Side chains at the interface of a minibinder and a JAB domain protein

We began with a helical minibinder of 63 residues that had no well-defined position on its target, a JAB domain-containing protein from Comamonadaceae. Every structure and outcome described here came from computation, and none was measured at the bench.

The target sequence: MGMIMSAPKLEMRRALWNEIVERLARSGQGKRESGAFLLGTLQPSRKVTAYILYDDISPSAQHSNYVRLLGGDMSKVWAECDRQGVQVVADVHTHPLGPAQSKSDRVNPIVSLNGHIALIVPNFAVGCVRPEDLGLHEFLSQGRWKSSFKVEAANKLRLT

The starting binder: MSKIARKVIKHAIKVLKKDPEKGYELISKKYPPYLTPKIVRGFKFLFMLNPQYALDFLEELLE

The predicted pose of the binder on its target:
Amino acid sequence: MGMIMSAPKLEMRRALWNEIVERLARSGQGKRESGAFLLGTLQPSRKVTAYILYDDISPSAQHSNYVRLLGGDMSKVWAECDRQGVQVVADVHTHPLGPAQSKSDRVNPIVSLNGHIALIVPNFAVGCVRPEDLGLHEFLSQGRWKSSFKVEAANKLRLT
Amino acid sequence: MSKIARKVIKHAIKVLKKDPEKGYELISKKYPPYLTPKIVRGFKFLFMLNPQYALDFLEELLE
Repeated sequence: MGMIMSAPKLEMRRALWNEIVERLARSGQGKRESGAFLLGTLQPSRKVTAYILYDDISPSAQHSNYVRLLGGDMSKVWAECDRQGVQVVADVHTHPLGPAQSKSDRVNPIVSLNGHIALIVPNFAVGCVRPEDLGLHEFLSQGRWKSSFKVEAANKLRLT
Repeated sequence: MSKIARKVIKHAIKVLKKDPEKGYELISKKYPPYLTPKIVRGFKFLFMLNPQYALDFLEELLE
């Protein structure tokens, strides 16, 4: 019997994912956390078609601990989404080691919309990153999250 | 930006800091006649992501 697979939470073309991973790795230089907004459509499903690196929004996004984006920086995100006719459907950032959220990630979400997807890529995004390597974190409101790893994450992020 | 637009934005900022939902109602329902449609759309977009981004957006408009 084949597995009955639930519908994915997020999808994109494999080539786009590979490009995002490469860009995150380049931005972090193997020693800094990096991140991006993932852009696309929310309906009928969350489909990623574009991205904006945090470093392209705010040159200071690369330092030390994870990014705090100011509202002025977010105007650049809005302007790009308006231009392309897309929305923010997810965000992604890297961690030095594993794909779990830190306490800071949980209590300081970049996007606090119920159902929003935050991806965490291990090892500064160095090397090949498959869906089963990720943490896929769904925001449920009031600092609560539903986290998926390994096979569960791979079932929720569909690469096409 | 017009003098009246600056006044309503300043007021909305004060309300947003105390009660984000009430501040959202001001910009999205009460104050659109005094604002450009682009400002209202940008505010709503940012508020949906995170109310703090919408607050920062309005503060930037005043600078």

Each mutant was made from the running best and compared with it. The first changed L to S at position 49, N to Y at position 50 and E to Q at position 60, none of which had contacts we could assign. It ranked worse and still found no settled position, so there was no interface to explain the result.

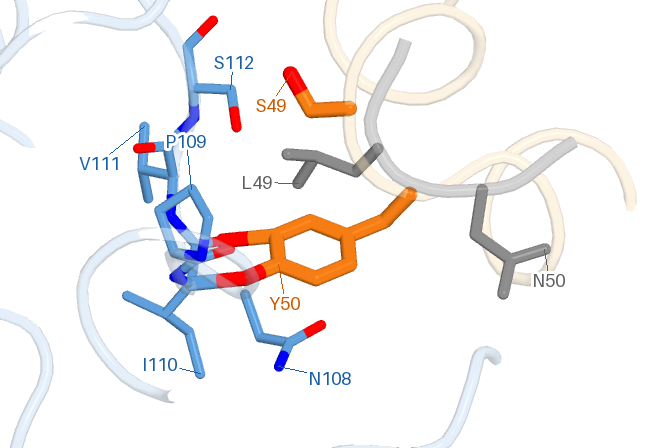
Binder substitutions L to S at position 49 and N to Y at position 50 near target P109 to S112, with the old binder overlaid on the new pose, old side chains gray, new ones orange and target residues blue. In every panel, a dashed line is a polar contact in that particular model; the text goes by what most predictions agree on, which may be fewer bonds.

The second mutant changed D to S at position 56, in the binder's fourth helix, again with no known partner. The ranking hardly moved and the placement stayed uncertain, so we kept the starting design.

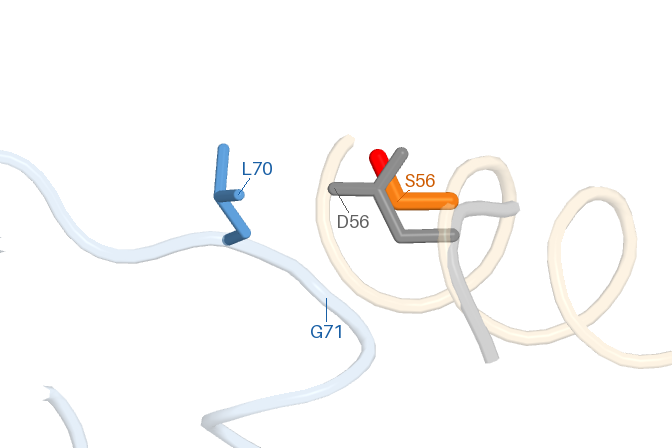
D to S at binder position 56, with target L70 and G71.

Next came G to V at position 42, in the third helix, where the glycine had no assignable contacts. This mutant ranked better and became the running best. The binder now took a definite position, with V42 against target W78. Glycine has no side chain, so valine probably supplied a nonpolar surface for the tryptophan ring to rest on.

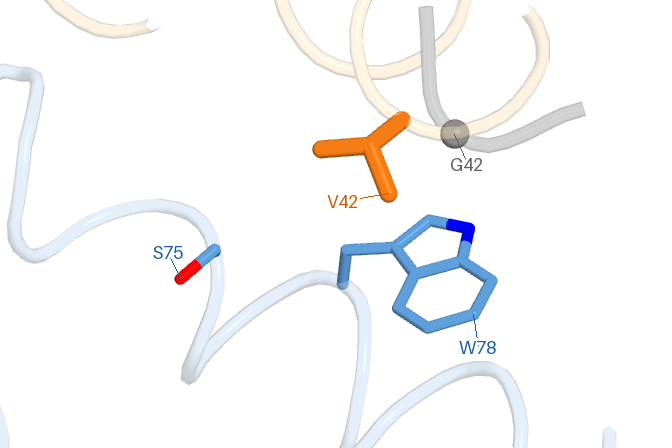
G to V at binder position 42, with target S75 and W78.

We then changed M to Q at position 48 and F to Y at position 57. Binder M48 had grazed target L113, and F57 had grazed target G71. Predicted binding improved, and both substitutions were carried forward. Q48 kept the light touch on L113, while Y57 brushed G72 as well as G71. More polar groups may suit these partly exposed edges, although we could not credit either substitution alone.

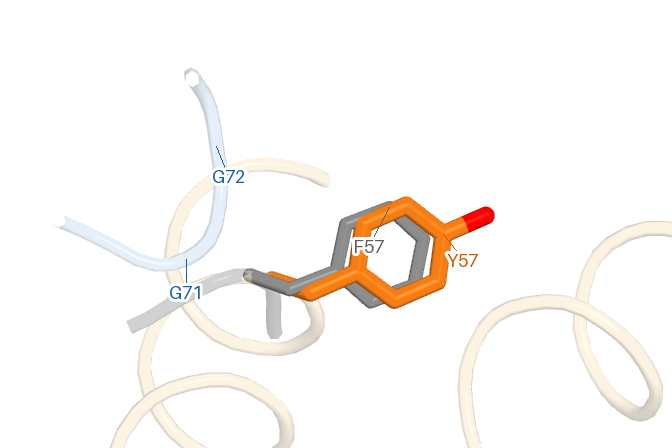
F to Y at binder position 57, with target G71 and G72.

The fifth mutant changed F to I at position 45 and Y to F at position 53. Binder F45 had lain against target V77, W78 and C81, while Y53 had rested on target M74 and I110 and hydrogen-bonded to the I110 backbone. It scored far below the running best, and the binder lost its defined position. Isoleucine lacks the broad ring of F45, and phenylalanine lacks the hydroxyl of Y53. Either loss could have been responsible.

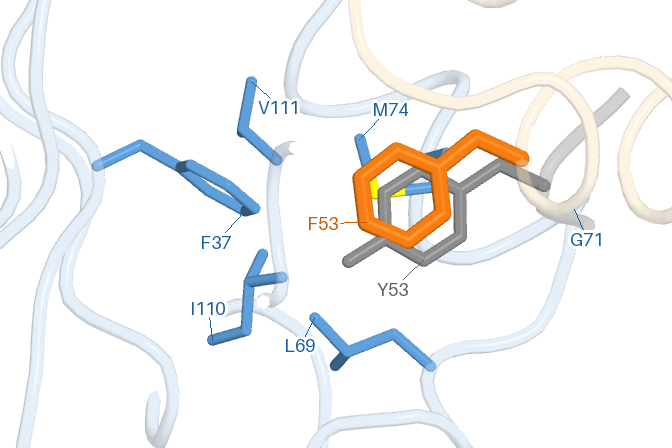
Y to F at binder position 53, with target L69, M74, I110 and V111.

The next changed L to P at position 46, N to L at position 50 and Y to A at position 57. Binder L46 had contacted target M74, N50 had hydrogen-bonded to the backbone of target P109, and Y57 had brushed G71 and G72. The mutant ranked far lower, with no reliable placement. Proline can disrupt a helix, leucine has no polar side chain for a hydrogen bond, and alanine has little reach, so there were several plausible causes.

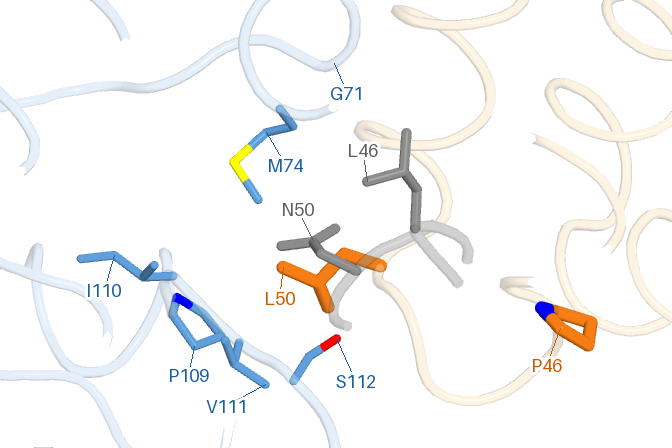
L to P at binder position 46 and N to L at position 50, overlaid on the earlier pose, with target M74 and P109 to S112.

Then came R to W at position 41, where the arginine had only skimmed target W78. This substitution was expected to reduce affinity. The new tryptophan also just skimmed W78, apparently giving up a charged surface residue without gaining any real aromatic packing.

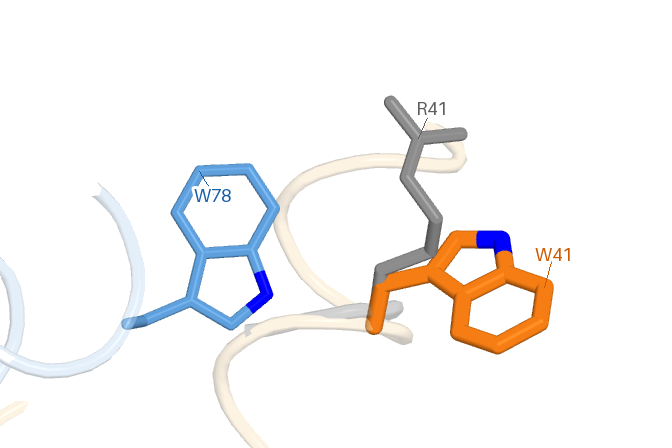
R to W at binder position 41, with target W78.

The eighth mutant changed L to N at position 49, Y to V at position 53 and D to W at position 56. Binder L49 had nestled against target V88 and V111, with its backbone hydrogen-bonded to target S112. Y53 had engaged M74 and I110, and D56 had lain against target G71. It ranked far worse, and its position became uncertain. A polar amide among valines, a shortened residue at 53 and a bulky ring beside G71 could each have hurt.

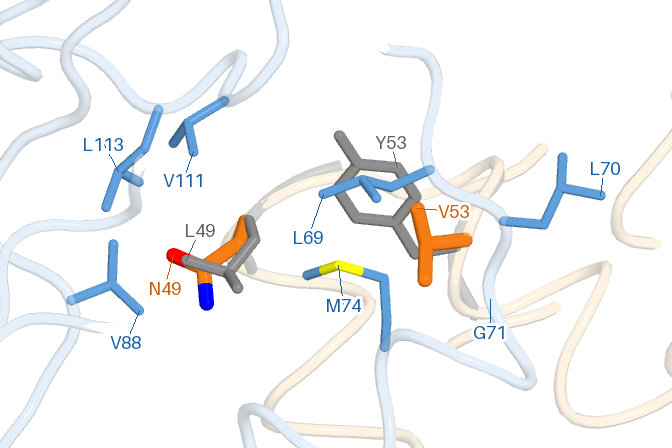
L to N at binder position 49 and Y to V at position 53, overlaid on the earlier pose, with target L69, M74, V88 and V111.

We next changed V to P at position 42, which had rested on target W78, and Q to E at position 48, which had grazed target L113. This pair scored below the running best. Both positions kept their contacts, and binder R41 gained packing on W78 and a salt bridge with target D82, while binder K38 lost its contact with W78. Proline may have distorted the helix, or the new charge may have been unwelcome. A new salt bridge was not enough to rescue the design.

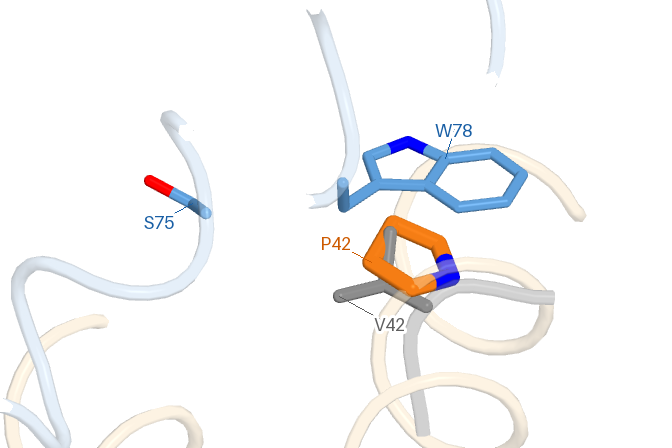
V to P at binder position 42, with target S75 and W78.

The tenth mutant changed F to W at position 45, the residue lying against target V77, W78 and C81. Predicted binding was greatly reduced. Tryptophan kept those neighbors and also reached target V88, but binder D56 came away from G71. The larger ring probably fitted poorly and shifted the binder, despite touching more of the target.

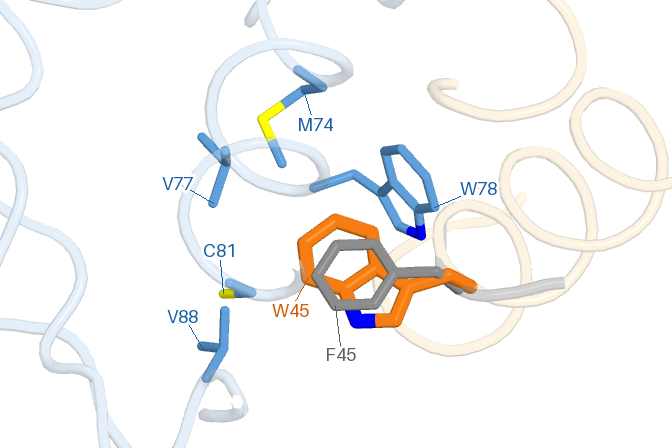
F to W at binder position 45, with target V77, W78, C81 and V88.

Next was L to T at position 49, where leucine had met target V88 and V111 and bonded through its backbone to S112. It ranked far lower. Threonine kept V111 and the backbone-to-backbone bond, but lost V88 and the other hydrogen bond to S112, and binder E60 left target G72. This site seemed to need leucine's length and nonpolar character, consistent with the earlier mutants carrying serine or asparagine here.

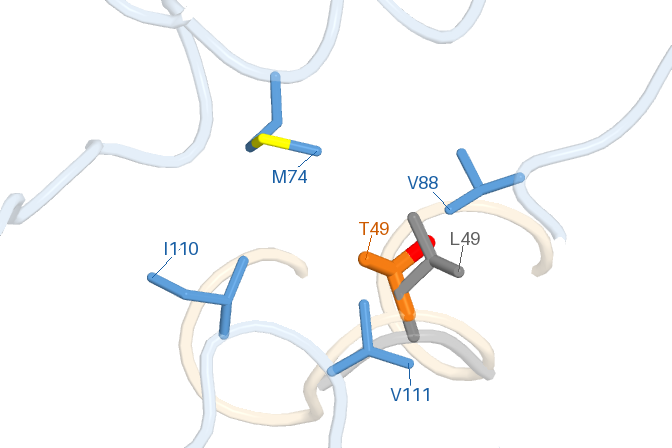
L to T at binder position 49, with target V88 and V111.

The twelfth mutant changed F to K at position 45, beside target V77, W78 and C81, and Q to V at position 48, at the edge of target L113. It scored far below the running best and could no longer be placed reliably. A charge in that nonpolar patch was the likelier cause, though the valine was not tested alone.

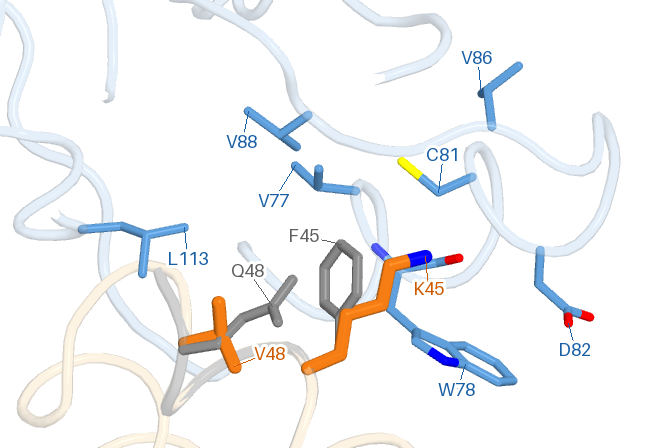
F to K at binder position 45 and Q to V at position 48, overlaid on the earlier pose, with target V77, W78, C81 and L113.

We then changed E to K at position 63, the binder's C-terminal residue, which had no lasting contact with the target. The mutant ranked higher and became the running best. Lysine made no lasting contact either, so the interface did not explain the gain, though overall charge may have played a part.

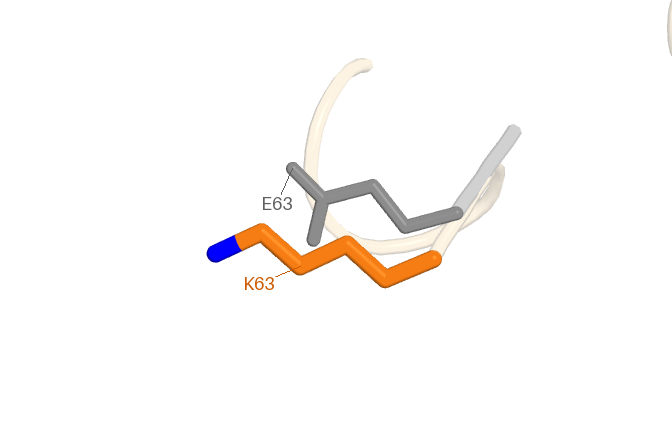
E to K at binder position 63, with no target residue near enough to show.

The fourteenth mutant changed V to Q at position 42 and D to S at position 56. Binder V42 had by now been resting on target S75 and W78, and D56 on G71. It ranked far worse and lost its settled position. Serine at 56 had made little difference earlier, albeit in a poorly placed binder, so suspicion fell on the longer, polar glutamine beside W78.

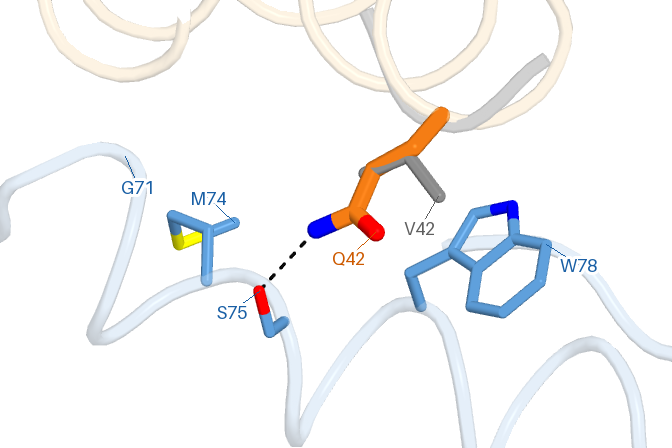
V to Q at binder position 42, with target S75 and W78.

Next we changed K to R at position 7, Q to K at position 52 and D to G at position 56. Binder K7 had no persistent partner, Q52 had touched target V67, and D56 had touched G71. This combination was expected to enhance affinity, and it became the running best. Neither R7 nor G56 held a contact, but K52 lay against target L70, and binder Y53 traded V67 for L69 and L70. Removing the side chain at 56 may have let the helix settle against these leucines, but no substitution was isolated.

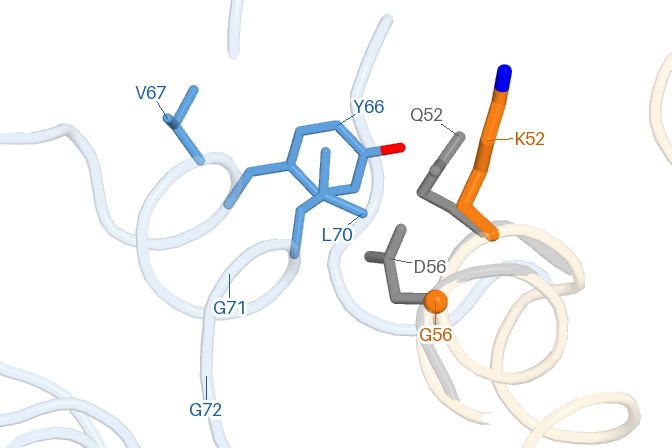
Q to K at binder position 52 and D to G at position 56, with target V67, L70, G71 and G72.

The sixteenth mutant changed K to D at position 38, where lysine had lain against target W78. It scored far below the running best. Aspartate held no contact, binder K52 lost L70, and Y53 lost L69 and L70, although E60 picked up target G72. Lysine's long chain can cover an aromatic ring, and the short, negative aspartate probably could not, allowing the binder to shift.

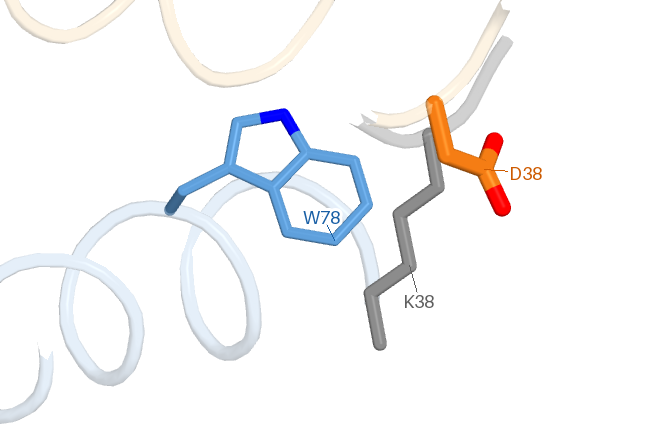
K to D at binder position 38, with target W78.

The best design overall was the fifteenth mutant, which ranked far better than the start and had a confidently predicted interface. It carried R7, V42, Q48, K52, G56, Y57 and K63.

Its sequence: MSKIARRVIKHAIKVLKKDPEKGYELISKKYPPYLTPKIVRVFKFLFQLNPKYALGYLEELLK

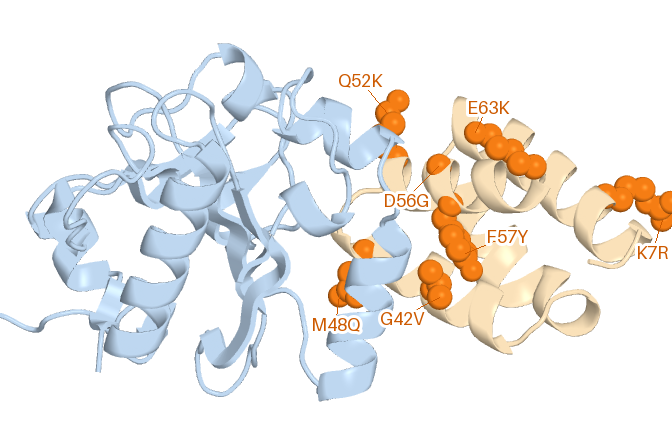
The final complex, with the target pale blue, the binder pale orange and side chains that differ from the start as orange spheres.

For this target, the predictions favor a third helix that surrounds target W78 with a long lysine at binder position 38, a compact nonpolar valine at 42 and a phenylalanine at 45, which also meets V77 and C81. They favor leucine at 49, against target V88 and V111, with its backbone bonded to S112. The best design also used binder L46 against target M74, N50 to bond with the P109 backbone, K52 against L70 and Y57 against S75. Its Y53 spanned target L69, L70, M74 and I110 while bonding to the I110 backbone. These latter positions were varied only in combination, so their individual needs are less certain.

The predictions argue against aspartate at 38, tryptophan at 41 or 45, and short polar residues at 49. More tentatively, they disfavor proline in the third helix, glutamine at 42, and isoleucine or lysine at 45. They favor side chains that fit the target's nonpolar patches closely while preserving the hydrogen bonds to its loop from P109 to S112.